Side-chain changes in a minibinder against a heavy metal-binding domain-containing protein

Target sequence: MIVTTTKEVPGRNYMIIGIAKGTGGGEERKKSVSEYCDEAISDLEDCARQMYADAVVAVSFSVTETGGEKHRRCQVLAYGTAVSFLDR

Starting binder sequence: SPPPRDATPAEAAALTAKLRRLHEESGVPSEGGLGPSEVVSAFLQYAREQGFTRESAKEVLIDYAEELQ

Backbone model:
């Protein structure tokens, strides 16, 4: 599935079918922020598949850190526009 | 749960009838195409709930959109 931060997939006409979103996160000592972003994207792809989407465009992340220095946690929300391609 | 199935020609005709009904209920004139995204998303959800593959549902959508042109 195409997942992109751009607002379009070049050469494809599409209909917007909804918002896809996914989450990731955990202790910062266990994984990098990038790895937690990968989890959020995987969850977002599952969401988009349930919508029968062909792609997710305009993807963004929201990262929140909580807890003290020794127990810091990272929470990641990924969100984007789920689209269906209506061309052949 | 069972895996999704491809629509037979008769099932594709039934899906087309459902899509036409959703489109008509939306109030969008035919010259506006399928109109707002609610029609497409509702149809895809219906096809998924009926156990049809994304590919079968998409083929019905594409054929319908072409007929509107």
């Amino acid at each position: 599935m195409i997942v992109t931060t751009t607002k379009e997939v070049p050469g494809r006409n599409y209909m917007i079918i909804g918002i896809a979103k996914g989450t990731g996160g955990g202790e910062e000592r266990k994984k990098s922020v990038s790895e937690y972003c990968d989890e959020a994207i995987s969850d977002l792809e599952d969401c988009a598949r349930q919508m029968y989407a062909d792609a997710v465009v305009a993807v963004s992340f929201s990262v929140t850190e909580t807890g003290g220095e020794k127990h810091r946690r990272c929470q990641v929300l990924a969100y984007g526009t789920a689209v269906s391609f209506l061309d052949r | 749960s069972p895996p999704p199935r491809d629509a037979t020609p008769a099932e594709a005709a039934a899906l087309t009838a459902k899509l036409r009904r959703l489109h008509e209920e939306s109030g969008v004139p035919s010259e506006g195409g399928l109109g707002p995204s609610e029609v497409v998303s509702a149809f895809l959800q219906y096809a998924r709930e009926q156990g049809f593959t994304r590919e079968s549902a998409k083929e019905v959508l594409i054929d319908y959109a072409e007929e509107l042109q």

The target was a heavy metal-binding domain-containing protein from Methanomassiliicoccales, possibly just one domain of it, and the binder was a 69-residue minibinder. All structures and outcomes below came from computation, so experiments might tell a different story.

The site on the target took in a strand running from Tyr14 to Ile17, the helical residues Gln50 and Met51, the neighboring Tyr52 and Asp54, and the C-terminal stretch from Ser84 to Arg88. In the starting model, the binder's second helix laid Ser37, Val40, Ser41 and Leu44 along the strand and reached target Gln50 and Tyr52 with Arg48. Its third helix paired Arg54 and Lys58 with target Asp54, set Leu61 and Ile62 against target Leu86, and met target Arg88 with Asp63 and Glu66.

A script chose the binder substitutions. Each variant was built on, and compared with, the best design up to that point, called the parent sequence.

1. With p.Gly35Leu and p.Thr53Ser, predicted binding was improved. Binder Gly35, in a loop, had hardly reached target Met15, whereas leucine settled against it. Position 53, in another loop, only grazed target Tyr52 as either threonine or serine. Elsewhere, binder Lys58 gained packing against target Asp54, while the hydrogen bonds from binder Ser37 and Lys58 to the target backbone disappeared, as did the contact between binder Leu61 and target Leu86. Covering a greasy methionine with leucine seemed the likelier source of the gain, though neither change was tested alone. This variant became the parent sequence.

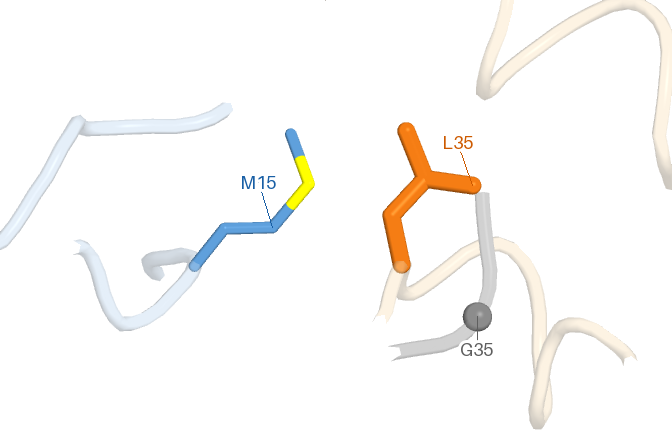
The p.Gly35Leu site beside target Met15, with the old residue in gray, the new side chain in orange and the target's residues in blue. Only one of the repeated predictions is pictured each time, with dashes for its possible hydrogen bonds; a bond that most other predictions lack is treated as absent in the text.

2. The pair p.Leu35Phe and p.Phe52Leu was computed to be unfavorable. Phenylalanine at binder position 35 still lay against target Met15, and leucine at loop position 52 kept the backbone hydrogen bond to target Tyr52. The contacts therefore did not explain the loss. A rigid ring may have suited Met15 less well, or the smaller residue at 52 may have supported its loop less firmly. The parent sequence stayed as it was.

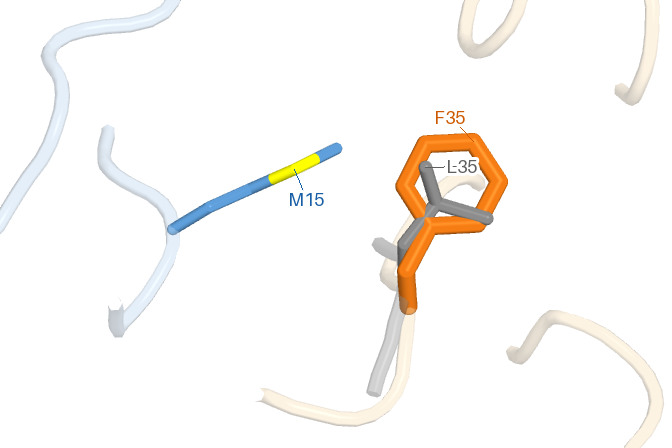
The p.Leu35Phe substitution next to target Met15.

3. Predicted binding was essentially unchanged by p.Phe52Tyr and p.Ser53Gly. Binder residue 52 bonded to target Tyr52 through its backbone, which tyrosine could do as well as phenylalanine. Glycine at 53, like serine, made only glancing contact with that same target residue. The added hydroxyl and the deleted side chain apparently mattered little to the interface, and neither was carried forward.

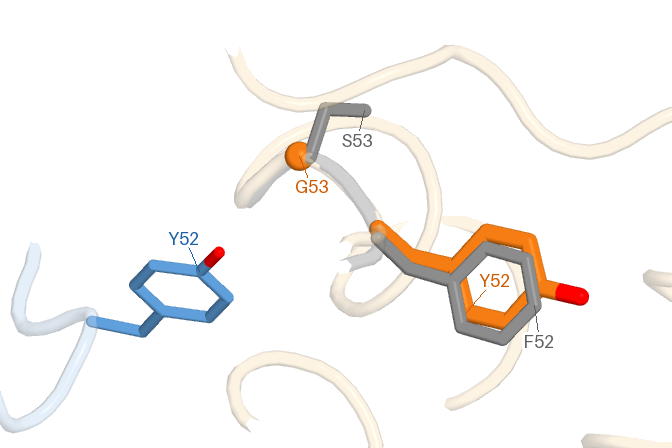
Binder substitutions p.Phe52Tyr and p.Ser53Gly, shown with target Tyr52.

4. Combining p.Ser53Trp with p.Arg54Val sharply reduced predicted binding. The variant could not be placed reliably on the target, so its contacts were unknown. In the parent sequence, Arg54 of the binder's third helix had rested against target Tyr52 and formed a salt bridge with target Asp54. Valine has neither the reach nor the charge for that double role. A bulky tryptophan in place of the peripheral Ser53 could also have disturbed the loop. Both substitutions were dropped.

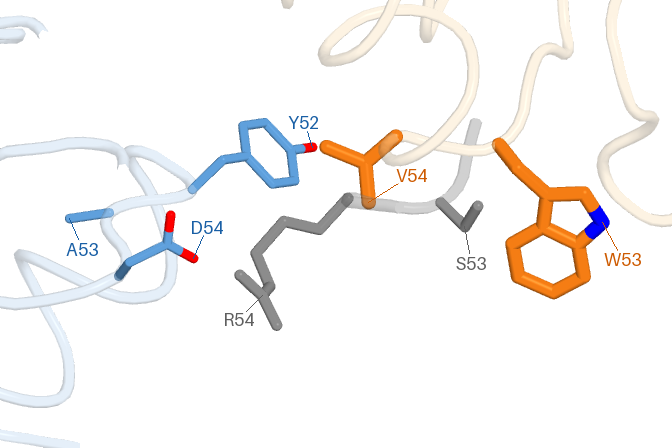
The p.Arg54Val and p.Ser53Trp positions near target Tyr52, Ala53 and Asp54.

5. The substitutions p.Ser37Trp and p.Ser41Trp were computed to be strongly unfavorable. These serines of the binder's second helix had sat against target Ile16 and Ile17, respectively, and with tryptophans there the model gave no dependable binding arrangement. Hydrophobic target residues might seem to invite large hydrophobic partners, but the helix probably ran too close to the strand to admit indole rings. The parent sequence was retained.

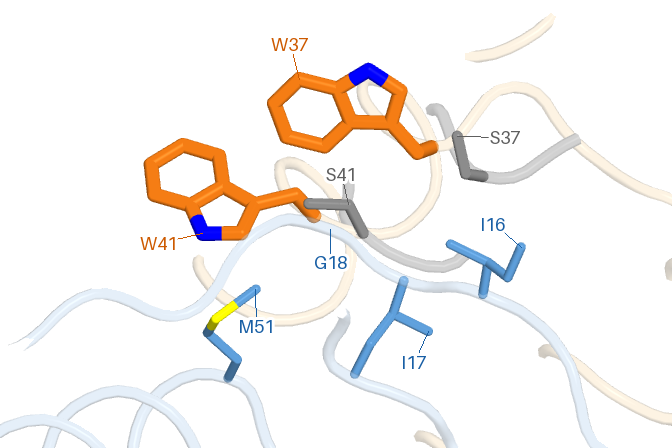
Substitutions p.Ser37Trp and p.Ser41Trp with target Ile16, Ile17, Gly18 and Met51.

6. For p.Pro4Val together with p.Arg48Ile, predicted binding fell steeply. How this variant would sit on the target was left uncertain. Binder Pro4, in the N-terminal loop, had merely brushed target Tyr52. Binder Arg48 had done much more, hydrogen bonding to target Gln50, including its backbone, and lying against both Gln50 and Tyr52. Isoleucine has no side-chain hydrogen bond donor, which made it the more plausible cause, although an effect of losing the proline could not be excluded. Neither change was kept.

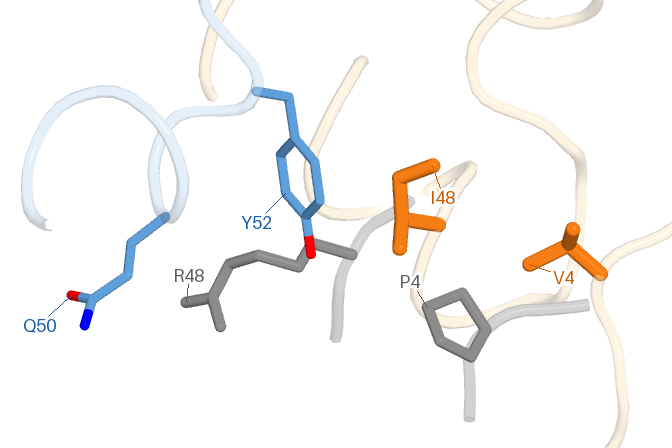
A view of p.Arg48Ile and p.Pro4Val with target Gln50 and Tyr52.

7. A large reduction in predicted binding followed p.Leu44Val and p.Asp63Gly. Leu44, on the binder's second helix, had spanned target Ile17 and Tyr52, but the shorter valine reached only Tyr52. Glycine at 63 gave up the salt bridge to target Arg88 and made no lasting contact of its own, and binder Lys58 lost its packing against target Asp54. Glycine also tends to weaken helices, so lost packing, lost charge pairing and a looser third helix could all have contributed. The variant was discarded.

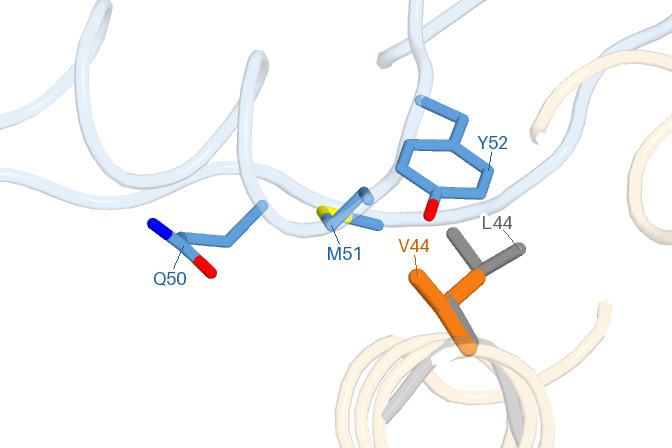
The p.Leu44Val site with target Gln50, Met51 and Tyr52, the old binder overlaid on the new pose.

8. Introducing p.Ser37Phe and p.Val40Trp was computed to be highly unfavorable. Binder Ser37 had touched target Ile16, and Val40, one helical turn along, had nestled against target Met15 and Ile17. No trustworthy model of the complex emerged with the aromatic replacements. As in variant 5, crowding between helix and strand was a reasonable inference, but it could not be assigned to either position alone. The parent sequence stood.

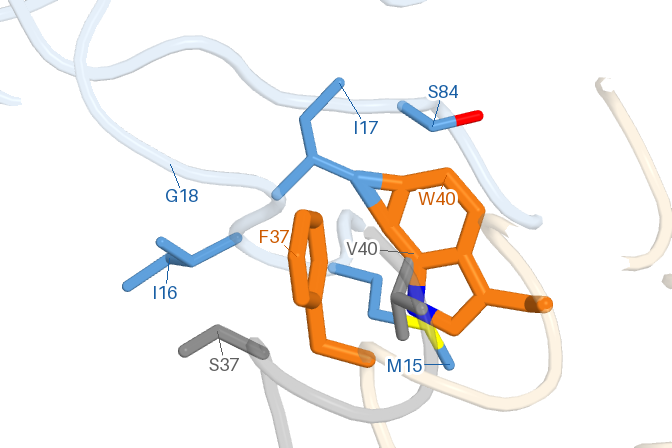
Binder p.Val40Trp and p.Ser37Phe alongside target Met15, Ile16, Ile17, Gly18 and Ser84.

9. With p.Arg48Tyr and p.Arg54Phe, predicted binding was greatly reduced. The binder's position on the target was again unresolved. Both arginines had lain against target Tyr52, and aromatic rings could in principle have done that too. However, phenylalanine could not form the salt bridge to target Asp54, and a stiff tyrosine was unlikely to reproduce arginine's hydrogen bonding to target Gln50. These substitutions were set aside.

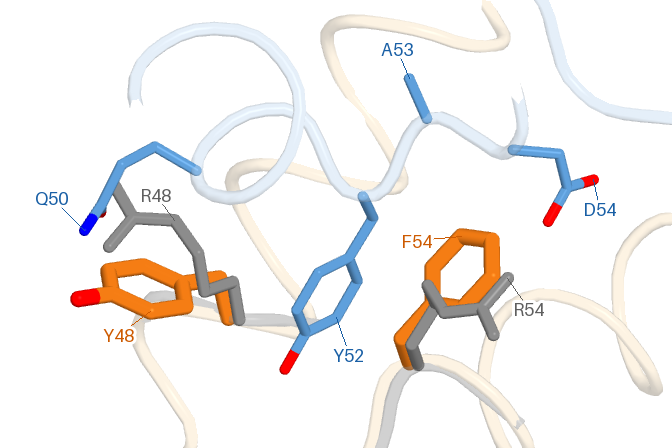
Substitutions p.Arg54Phe and p.Arg48Tyr with target Gln50, Tyr52, Ala53 and Asp54, the variant superimposed on the earlier design's pose.

10. The pair p.Leu34Lys and p.Leu44Phe was computed to be favorable. Leu34, in a binder loop, had only skimmed target Tyr14, Met15 and Leu86. Lysine hydrogen bonded to target Asn13 and the backbone of Tyr14 while lying along Tyr14 and Met15, a good use of a side chain with a nonpolar stem and a polar tip. Phenylalanine at binder position 44 kept leucine's contacts with target Ile17 and Tyr52 and extended to Ser84, suggesting that there had been room to fill. Either or both may have produced the gain. This variant became the parent sequence.

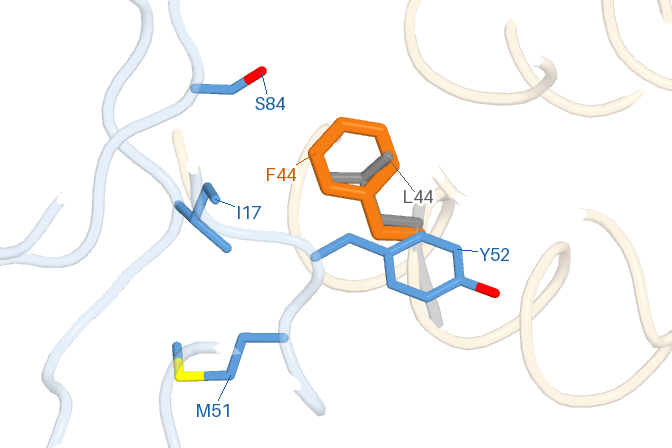
The p.Leu44Phe substitution among target Ile17, Met51, Tyr52 and Ser84.

11. Predicted binding was reduced by p.Val40Met and p.Glu66Gln. Methionine at binder position 40 retained target Met15 and Ile17 and also reached Ile16. On the third helix, however, neutral glutamine replaced the salt bridge from Glu66 to target Arg88 with only a faint contact. The lost charge pair may have outweighed the extra packing, or methionine may itself have been a poorer fit. Neither was adopted.

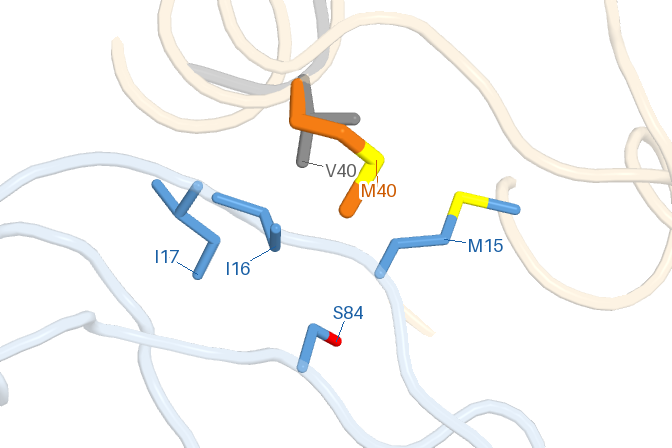
The p.Val40Met site with target Met15, Ile16, Ile17 and Ser84.

12. The substitutions p.Phe44Trp and p.Ile62Val brought a severe drop in predicted binding. The variant lacked a reliable docked structure. Binder Phe44 had fitted among target Ile17, Tyr52 and Ser84, and the larger tryptophan may have exceeded that space. Valine at 62 also shortened a third-helix side chain that had leaned on target Leu86 and Arg88, so the ring was not the only suspect. The parent sequence was kept.

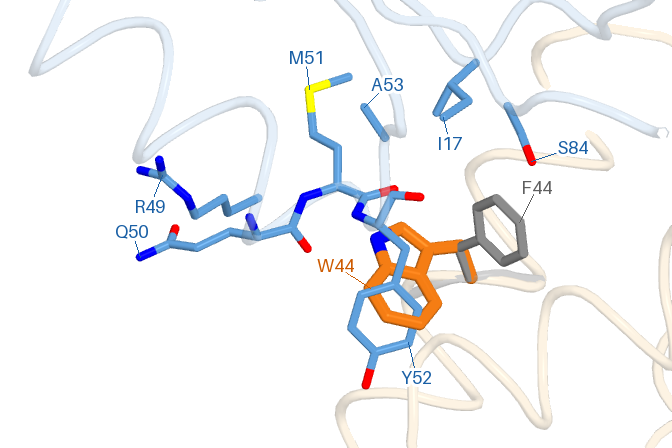
The p.Phe44Trp substitution with target Ile17, Arg49 through Ala53 and Ser84, the variant laid over the earlier design's pose.

13. Together, p.Arg48Met and p.Arg54Ile were computed to be very unfavorable. Both new binder side chains still touched target Tyr52, but the hydrogen bond to the target Gln50 backbone, the packing against Gln50 and position 54's salt bridge to target Asp54 were gone. Farther away, binder Lys34 lost its hydrogen bonds and its contact with target Met15. A new salt bridge between binder Glu59 and target Arg88 did not compensate. Nonpolar contact with Tyr52 was apparently not enough without the arginines' polar ends, and the variant was dropped.

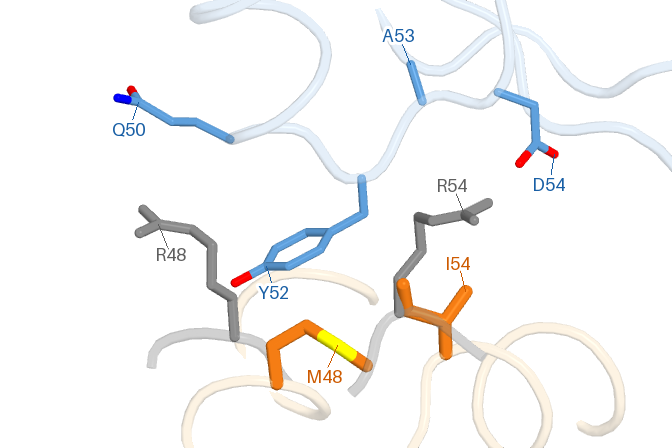
Binder p.Arg54Ile and p.Arg48Met facing target Gln50, Tyr52, Ala53 and Asp54.

14. After p.Lys34Arg and p.Arg48Lys, predicted binding was about the same. Arginine at binder position 34 kept the hydrogen bond to the target Tyr14 backbone but lost the Asn13 bond and the packing along Tyr14 and Met15. Lysine at 48 preserved the bond to the target Gln50 backbone and the Tyr52 contact, and traded packing against Gln50 for a bond to its side chain. A long, positively charged donor seemed adequate at both positions, although opposing effects could have cancelled. The parent sequence did not change.

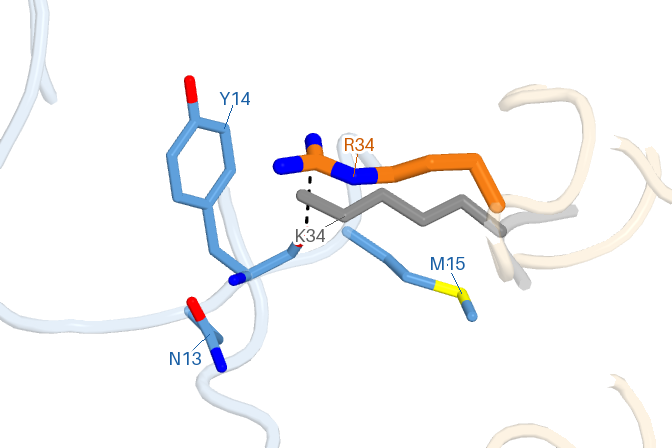
The p.Lys34Arg substitution beside target Asn13, Tyr14 and Met15.

15. Predicted binding was much reduced with p.Leu35Asn and p.Val40Ala. Polar asparagine at binder position 35 did not hold leucine's contact with target Met15, and alanine at 40 still met Met15 but fell short of Ile17. Binder Lys34 also lost its hydrogen bonds and its Met15 contact. Thinning the hydrophobic cover over the strand probably loosened the adjacent binder loop as well. Neither substitution went forward.

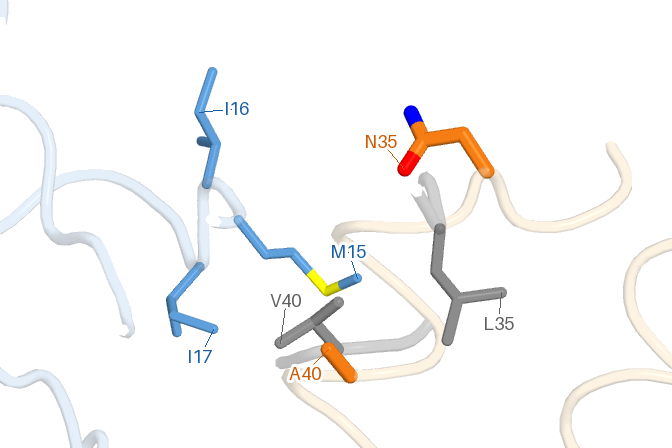
Substitutions p.Val40Ala and p.Leu35Asn with target Met15, Ile16 and Ile17.

16. The combination of p.Ser37Asn and p.Glu66Arg was computed to be strongly unfavorable. Asparagine at binder position 37 touched target Ile16 as serine had. Arginine at 66 turned a salt bridge into a close approach of two positive charges at target Arg88, and binder Lys34 slipped away from target Met15. Repulsion was the most direct explanation, though the larger residue at 37 may have added to it. The variant was not kept.

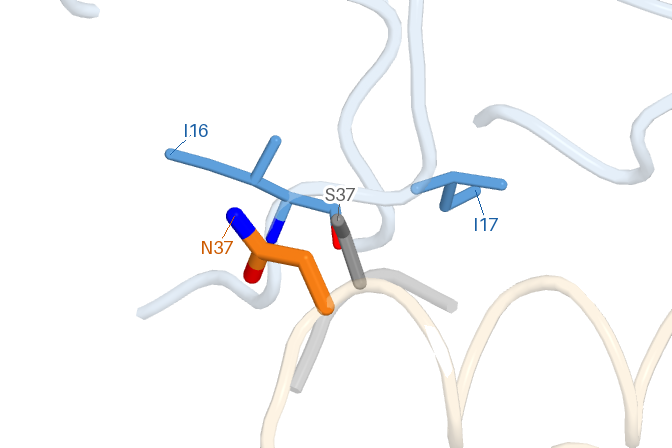
The p.Ser37Asn site next to target Ile16 and Ile17.

The best design overall was variant 10, carrying p.Leu34Lys, p.Gly35Leu, p.Leu44Phe and p.Thr53Ser. Its predicted binding was greatly improved over the starting design, and its interface was modelled with confidence.

Final binder sequence: SPPPRDATPAEAAALTAKLRRLHEESGVPSEGGKLPSEVVSAFFQYAREQGFSRESAKEVLIDYAEELQ

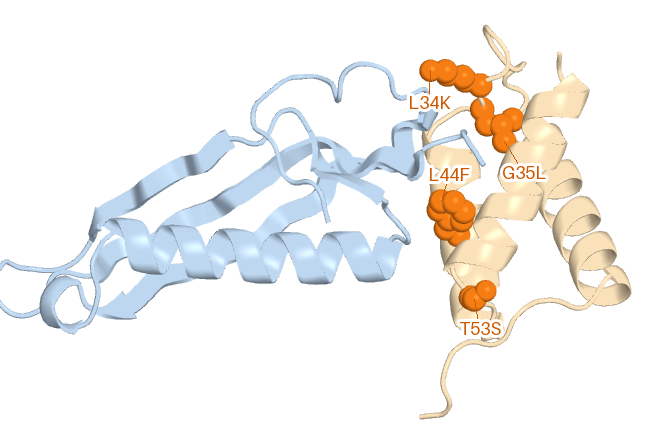
The whole final complex, with the target in pale blue, the binder in pale orange and the side chains that differ from the start as orange spheres.

Since substitutions always came in pairs, the preferences at individual positions remained inferences. Along the target strand from Met15 to Ile17, the predictions favored closely fitted packing: leucine at binder position 35, valine at 40, small serines at 37 and 41, and phenylalanine at 44, which also reached target Tyr52 and Ser84. Binder Leu61 and Ile62 covered target Leu86. Around this core, they favored lysine or arginine at binder position 34 for the target Tyr14 backbone and at 48 for target Gln50, Arg54 and Lys58 opposite target Asp54, and acidic residues at 63 and 66 opposite target Arg88.

The predictions argued against large aromatics at binder positions 37, 40 and 41, tryptophan at 44, and shrinking the side chains at 40 or 44. They also disfavored a small polar residue at 35, hydrophobic replacements for the arginines at 48 and 54, and removing or reversing the negative charges facing target Arg88.